# Fitting a nanobody to a YopX family protein

This site on a Bacillus YopX family protein posed a mixed chemical problem. It combined nonpolar side chains, which favor burial, with backbone groups and acidic residues, which need polar partners when water is displaced. A nanobody had to meet them all with its three binding loops, CDR1, CDR2 and CDR3.

Every outcome here was computed from predicted structures, and nothing was measured. Residues are numbered sequentially along each chain, not by an antibody convention.

Target sequence: MNTAYRVWDGEQMHYWDDKGISLEIKGIEWVLWRDDGDGGRVKIAESHEEDTALMWGAGVKDKNRKEIYVADIAGGERYNYRWFNVLIKFGEYEQDASGGEYSGSECIGFYAEAIDPEERDEFGCRVIQEYERQESLLEFTGVEVIGNAYQNPEMLGGAAE

Starting nanobody: QVQLQESGGGLVQAGGSLRLSCTTSGFTLLPGAISWFRQAPGEEREFVGAIELLQSILDYADSVKGRFTISRDNAKNTFYLQMNSLKTEDTAVYYCAKSNRLTISRNPESADYWGQGTQVTVSS

Backbone model:
């Protein structure tokens, strides 16, 4: 079971292994607490507040041994030596068959989605193939987490609108 | 730019079912949420439910929990609102909306894009 998590409180990101952090789950609701050093605790964030988010870790690490979470922004070199940035998501996705030799398959899980799928290089060629728009996170071996959607919303510029 | 188009509204008897569709187009829907709101004559827009786009987290108004279900068709960029066990008080214009906020908000003021709406009428 993967127990890694992080919580965005609207201003700061808190990780499961930060000192004094605990997560309380009540059905579909949650509360993040921090020890106050005197045997008590203070509430940091909760599911009912606007601008808060609980994110689970994907159970895999990037090339620098950082845990990968939902909403991470990552980049890396692929087979064709092209660099492009992706957003880590969880949900249903289709294994893309449009650029490959295989039929598409519906999948559920953690996946990477291209942030700028229409990106072109200095020669006007597409950087991203159709099958690279959404891929299983397990297909990545050399990625590096470079930010996340909460702390680095500017990195989603064209995609975020 | 994001564009939203609702369809599937109509007249249905109380206790019946109806499925609304929200077809989306635009650059990409990477961050944010797709939400459903409804508005009865003389009332403010009321939150119905939403799906958060990063983790597929669902939220429903208490008045519709257990009766309404939000789903999506990844291949068609379409979100659905399945409405079961309809009541006369469900009569309203139903809107889909897109928020660029990274978390779900039940406040209609948080939506950045709106569809044109589709009428749902539930007769007794």
């Amino acid at each position: 079971m993967n127990t890694a998590y992080r919580v965005w409180d609207g201003e700061q990101m808190h990780y499961w292994d930060d000192k004094g952090i605990s997560l309380e789950i009540k059905g579909i609701e949650w509360v993040l607490w921090r020890d106050d050093g005197d045997g008590g605790r203070v509430k940091i964030a909760e599911s009912h507040e606007e601008d808060t988010a609980l994110m689970w870790g994907a159970g895999v690490k990037d090339k620098n041994r950082k845990e990968i979470y939902v909403a991470d922004i990552a980049g890396g070199e692929r087979y064709n030596y092209r660099w492009f940035n992706v957003l880590i998501k969880f949900g249903e996705y289709e294994q893309d068959a449009s650029g490959g030799e295989y039929s598409g398959s519906e999948c559920i899980g953690f996946y990477a989605e291209a942030i700028d799928p229409e990106e072109r290089d200095e020669f006007g060629c597409r950087v991203i193939q159709e099958y690279e728009r959404q891929e299983s996170l397990l297909e990545f071996t050399g990625v590096e987490v470079i930010g996340n959607a909460y702390q680095n919303p500017e990195m989603l510029g064209g995609a975020a609108e | 730019q994001v564009q939203l188009q609702e369809s599937g509204g109509g007249l249905v008897q109380a206790g019946g079912s109806l499925r609304l569709s929200c077809t989306t187009s635009g650059f990409t829907l990477l961050p944010g949420a797709i939400s459903w709101f409804r508005q009865a004559p003389g009332e403010e827009r009321e939150f119905v439910g939403a799906i958060e786009l990063l983790q597929s987290i669902l939220d429903y108004a208490d008045s519709v929990k257990g009766r309404f279900t939000i789903s999506r068709d990844n291949a068609k960029n379409t979100f659905y609102l399945q409405m079961n066990s309809l009541k006369t008080e469900d009569t309203a214009v139903y809107y889909c909306a897109k928020s660029n906020r990274l978390t779900i908000s039940r406040n209609p003021e948080s939506a950045d894009y709106w569809g044109q709406g589709t009428q749902v009428t539930v007769s007794s």

Each trial mutated the current lead, the best design up to that point, and was compared with it.

## CDR2 and CDR3 around target F90 and Y150

Trial 1 combined S56L and L102Y. Binder S56 had hydrogen-bonded to the backbone of target F90, and binder L102 had rested against target Y150. The result was a large predicted loss, with no reliable placement of the nanobody. Leucine lacks serine's hydroxyl and tyrosine needs extra room, so either mutation could have been responsible.

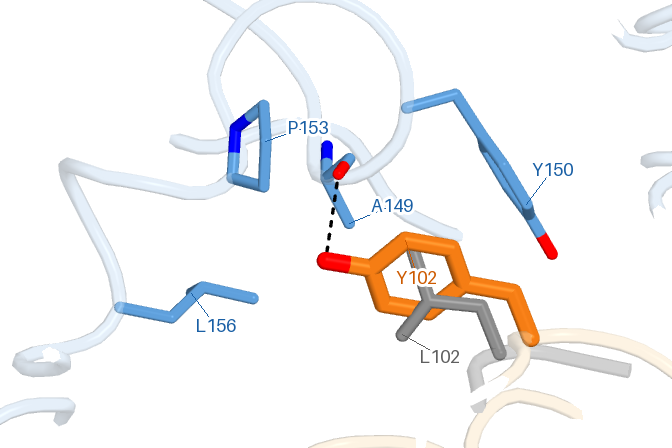
L102Y is shown near target A149, Y150, P153 and L156, with the old side chain gray, the new one orange and target residues blue. These views use one predicted model apiece and draw its polar contacts as dashes; the text follows the consensus of the predictions, so the two can differ.

Trial 2 paired L54D with N100Q. Binder L54 had lain against target A71, L87 and K89 and shared a backbone hydrogen bond with F90; binder N100 had no lasting contact. Predicted binding was far weaker, and the pose was uncertain. Burying a charge among nonpolar groups was a plausible cause, though L54D was not tested alone.

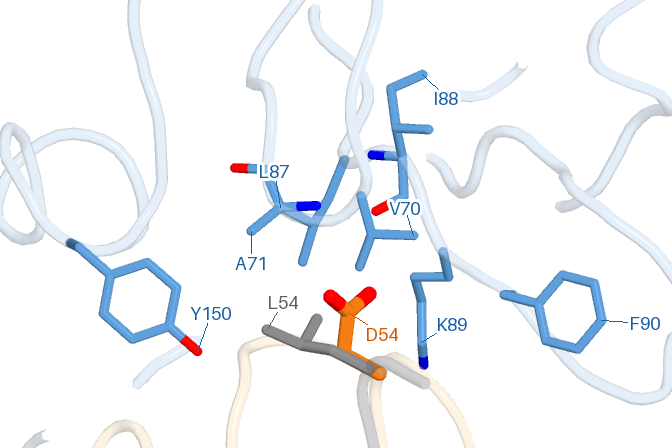
L54D is overlaid on the earlier pose, beside target A71, L87 and K89.

Trial 3 introduced L53Y and L54F, replacing a leucine whose backbone bonded to target K89 and its neighbor in the pocket at target A71 and L87. The variant ranked worse. Its placement was unresolved, so crowding by the rings remained a guess.

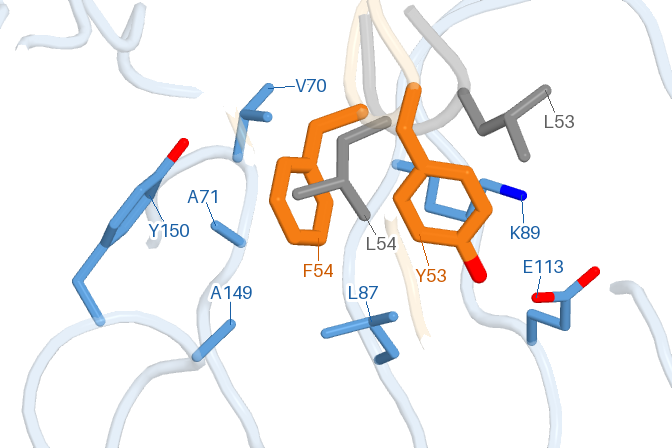
L53Y and L54F appear with target A71, L87, K89 and E113.

In trial 4, L102T changed the leucine beside target Y150. The ranking hardly moved, and the starting design remained the current lead. In a shifted pose, threonine touched target A53 and Y150 and bonded to the T52 backbone. Contacts lost elsewhere, with target L87, K89 and L156, may have offset the new ones.

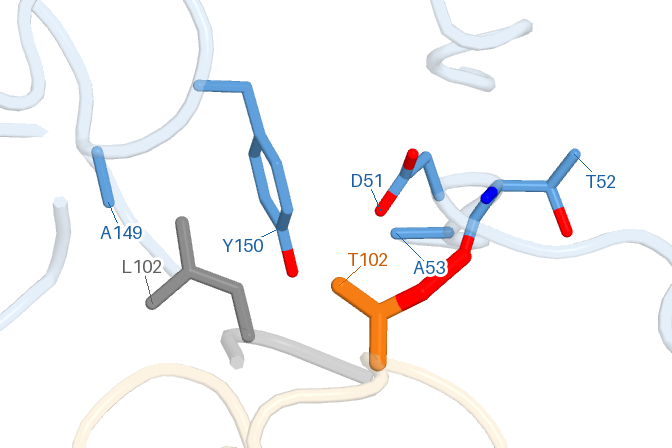
L102T is shown with target T52, A53 and Y150.

## CDR1 beside target I115

Trial 5 made L30F, where leucine had touched target L87, E113, I115 and A159. Predicted binding was about the same, and the mutation was not kept. Of those partners the ring retained only A159, while binder framework residue N74 reached target Q134. The contacts did not readily explain this tolerance.

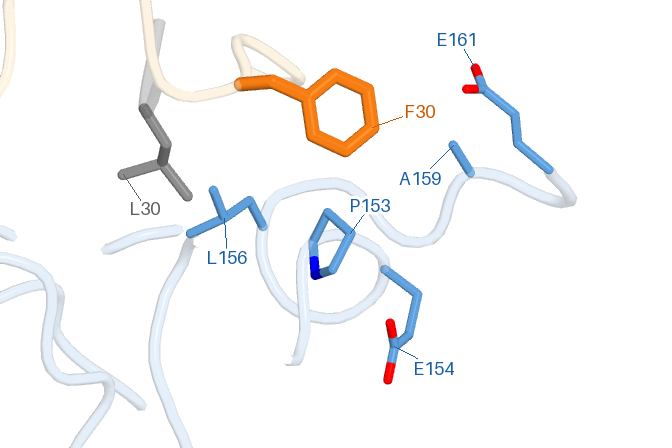
L30F is shown near target L156 and A159, with the old binder overlaid on the new pose.

Trial 6 changed the same leucine with L30I and added S56G, removing the side chain bonded to target F90. A predicted loss followed, and no dependable pose emerged. Altered branching, the missing hydroxyl or a more flexible CDR2 could each have contributed.

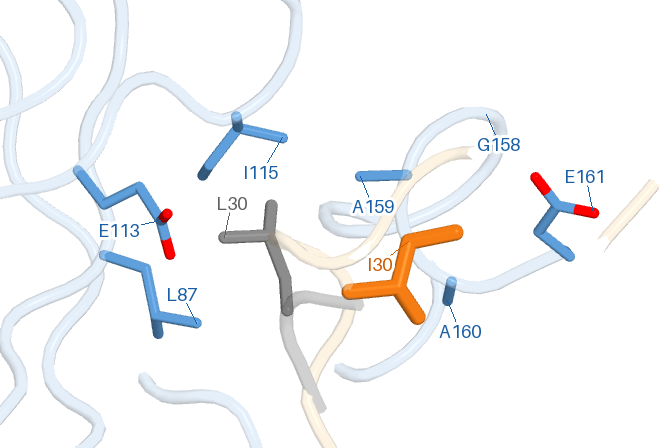
L30I is overlaid on the earlier pose, near target L87, E113, I115 and A159.

## The pocket at target A71 and L87

Trial 7 made L54I alone, at the binder leucine lying against target A71, L87 and K89. It brought a large predicted gain and became the current lead. Isoleucine kept those partners and the backbone bond to target F90, while binder P31 now reached target L87 and binder Q55 reached target M55. Isoleucine matches leucine in size but branches closer to the backbone, which may have seated the loop better against the target strand.

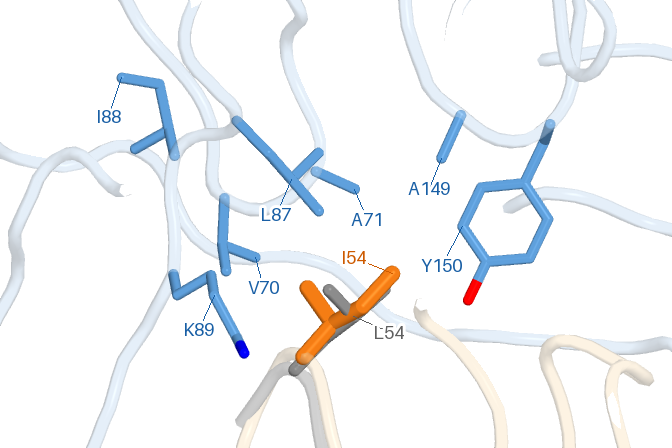
L54I is shown among target V70, A71, L87 and K89.

Trial 8 replaced that pocket isoleucine through I54M, and predicted binding weakened. Methionine touched target Y150 instead of K89, the pose moved, and hydrogen bonds from binder L53 to target K89 and binder S105 to target E50 disappeared. A flexible, unbranched chain probably positioned the loop less well.

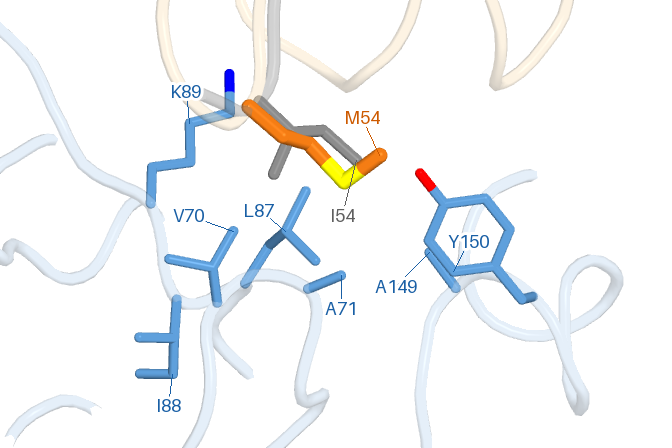
I54M appears with target A71, L87, K89 and Y150.

## The acidic loop and the CDR1 surface

Trial 9 combined T28S and R101K. Binder T28 had grazed target I115 and P117, and binder R101 had formed salt bridges with target E50 and D51. The pair ranked worse. Serine made no persistent contact, and lysine only brushed the acids. Arginine's longer reach and broad charged group may have mattered, although the mutations were not separated.

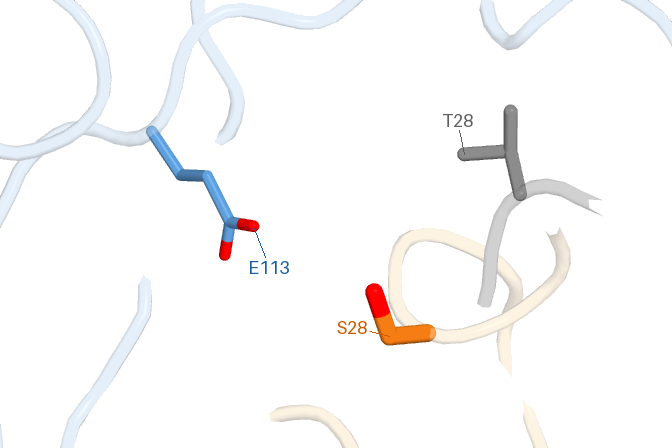
T28S is shown near target E113, with the old binder overlaid on the new pose.

Trial 10 joined P31F, at the proline touching target L87 and L156, with I54W in the neighboring pocket. Predicted binding fell steeply, and the nanobody could not be placed with confidence. Two large rings around target L87 may have exceeded the available space.

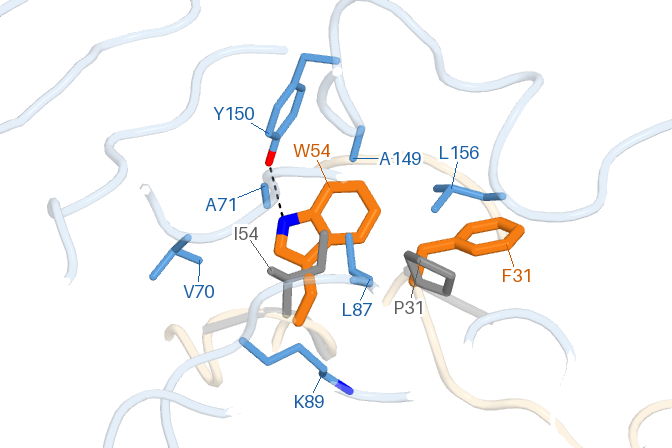
P31F and I54W appear with target A71, L87 and L156.

Trial 11 made T103R, where threonine had touched target D51 and bonded to its backbone. This variant ranked far worse. Arginine bonded to the backbones of target S47 and E49 and lay along E49 and E50, but the pose shifted, and binder P31 and I54 both lost target L87. Accommodating the long side chain apparently cost nonpolar packing, despite its complementary charge.

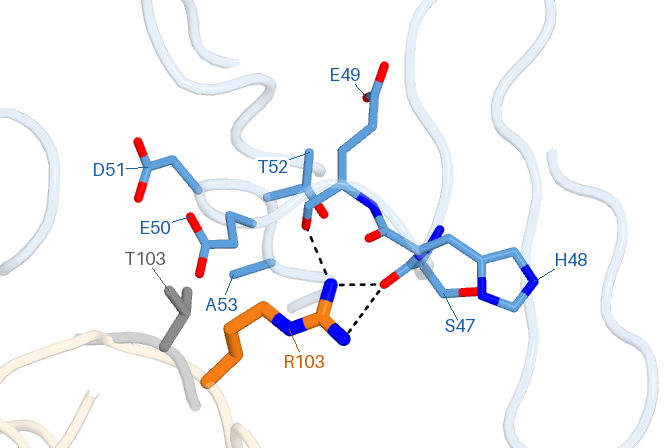
T103R is shown beside target S47, E49, E50 and D51.

Trial 12 paired P31V with L58T. The proline had contacted target L87 and L156, while the leucine had no stable target partner. Predicted binding was far stronger, and both mutations joined I54 in the current lead. In a shifted pose, V31 met target L156, A159 and A160. Target K89 left binder I54 and bonded to the backbones of binder L29 and L30. Removing proline's constraint may have let CDR1 settle closer, but an indirect contribution from L58T could not be excluded.

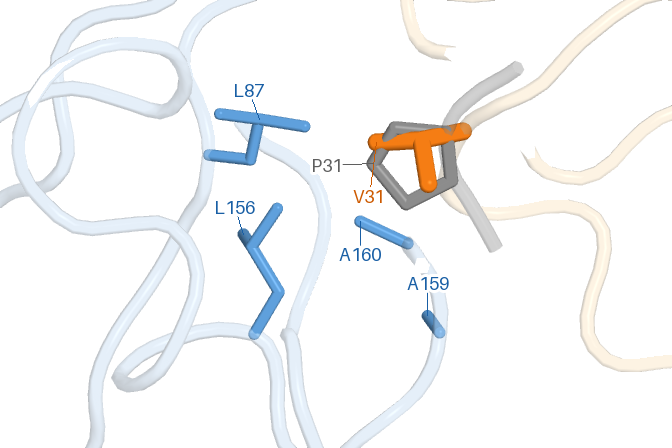
P31V appears with target L87, L156, A159 and A160.

## CDR2 along the F90 strand

Trial 13 restored leucine with I54L, where isoleucine had been touching target A71 and L87. The reversal gave a predicted loss. Leucine kept those contacts and the backbone bond to target F90, and even added Y150. Contacts alone did not explain the result, but isoleucine had now outranked leucine in two backgrounds, suggesting a preference for its shape.

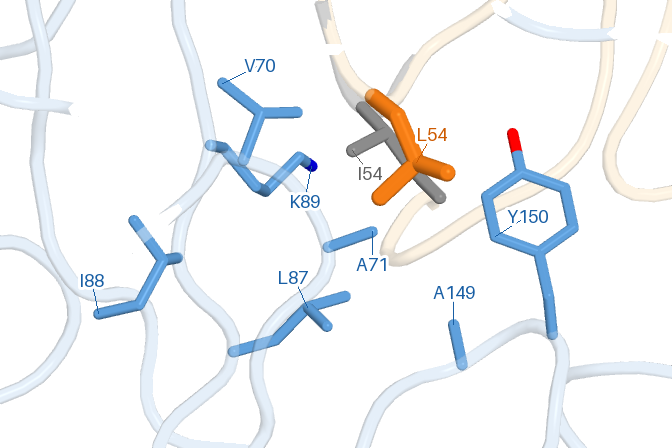
I54L is shown among target A71, L87 and Y150.

Trial 14 made S56Y, at the serine bonded to the backbone of target F90. With predicted binding essentially unchanged, serine was retained. Tyrosine lay over target F90 and G91 and hydrogen-bonded to Y111, perhaps compensating for the lost serine bond and for binder I54 leaving target L87.

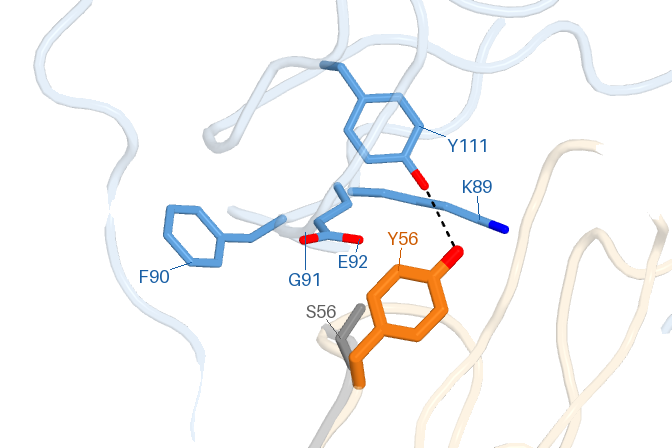
S56Y appears beside target F90, G91 and Y111.

## CDR3 between the target's tail and acidic loop

Trial 15 introduced N100Y, where asparagine had only skimmed target A159, A160 and E161. It ranked about level and was not carried forward. The ring settled against target A159 and E161, while binder N74 lost its bond to target E106. Contact with a possibly mobile chain end may have been worth little.

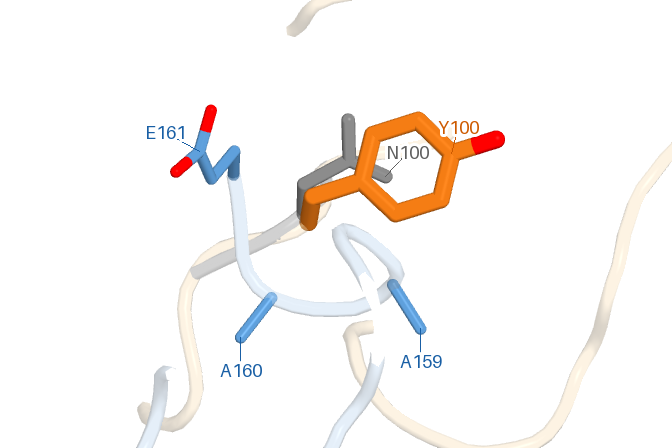
N100Y is shown with target A159, A160 and E161.

Trial 16 combined I54V, in the pocket at target A71 and L87, with L102F, at a leucine touching target A149, Y150 and A160. Predicted binding was weaker. Valine exchanged target L87 for K89, phenylalanine exchanged target A160 for P153 and L156, and binder V31 lost target A159. An underfilled pocket or a ring intruding near CDR1 could have been responsible.

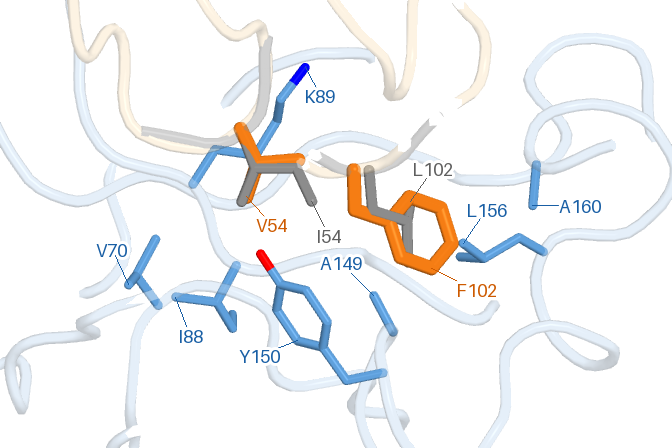
I54V and L102F appear with target K89, A149, Y150 and L156.

Trial 17 made R101M, replacing the arginine salt-bridged to target D51. The variant ranked worse. Methionine found no lasting partner, and binder I54 slipped away from target L87. This single mutation supported the inference that arginine's charge helped secure CDR3.

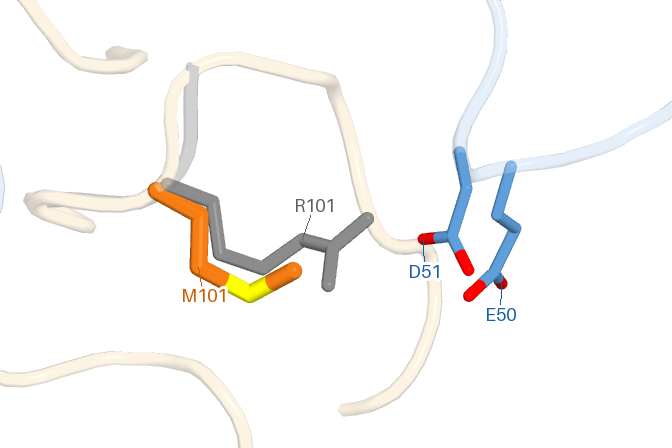
R101M is shown near target E50 and D51.

## The interface as a whole

The best design came from trial 12. It carried P31V, L54I and L58T and ranked far better than the start, with a confidently predicted interface.

Final nanobody: QVQLQESGGGLVQAGGSLRLSCTTSGFTLLVGAISWFRQAPGEEREFVGAIELIQSITDYADSVKGRFTISRDNAKNTFYLQMNSLKTEDTAVYYCAKSNRLTISRNPESADYWGQGTQVTVSS

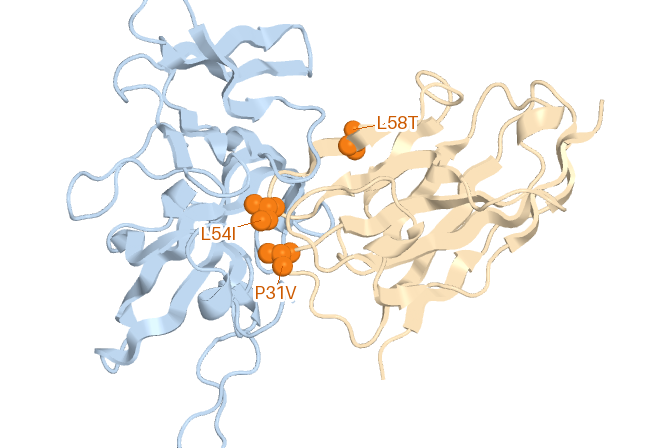
The final complex is shown with the target pale blue, the binder pale orange and the side chains changed by P31V, L54I and L58T as orange spheres.

The predictions favored medium-sized aliphatic side chains on the target's nonpolar surface. The clearest preference was isoleucine at binder position 54, against target A71 and L87. Binder L30, V31 and L102 covered the surface around target L156, A159 and Y150, although valine's advantage was seen only together with T58.

Polar contacts completed the modelled fit: CDR1 and CDR2 backbone bonds to target K89, CDR2 bonds to the target F90 backbone, and binder R101 paired with target D51. Beside that acidic loop, compact threonine was favored over arginine at binder position 103.

Single aromatic substitutions at binder positions 30, 56 and 100 were tolerated without predicted benefit. The predictions argued against replacing R101 or exchanging I54 for leucine or methionine. Less certainly, because they came in paired mutations, aspartate, valine and aromatic rings at position 54 were also choices to avoid.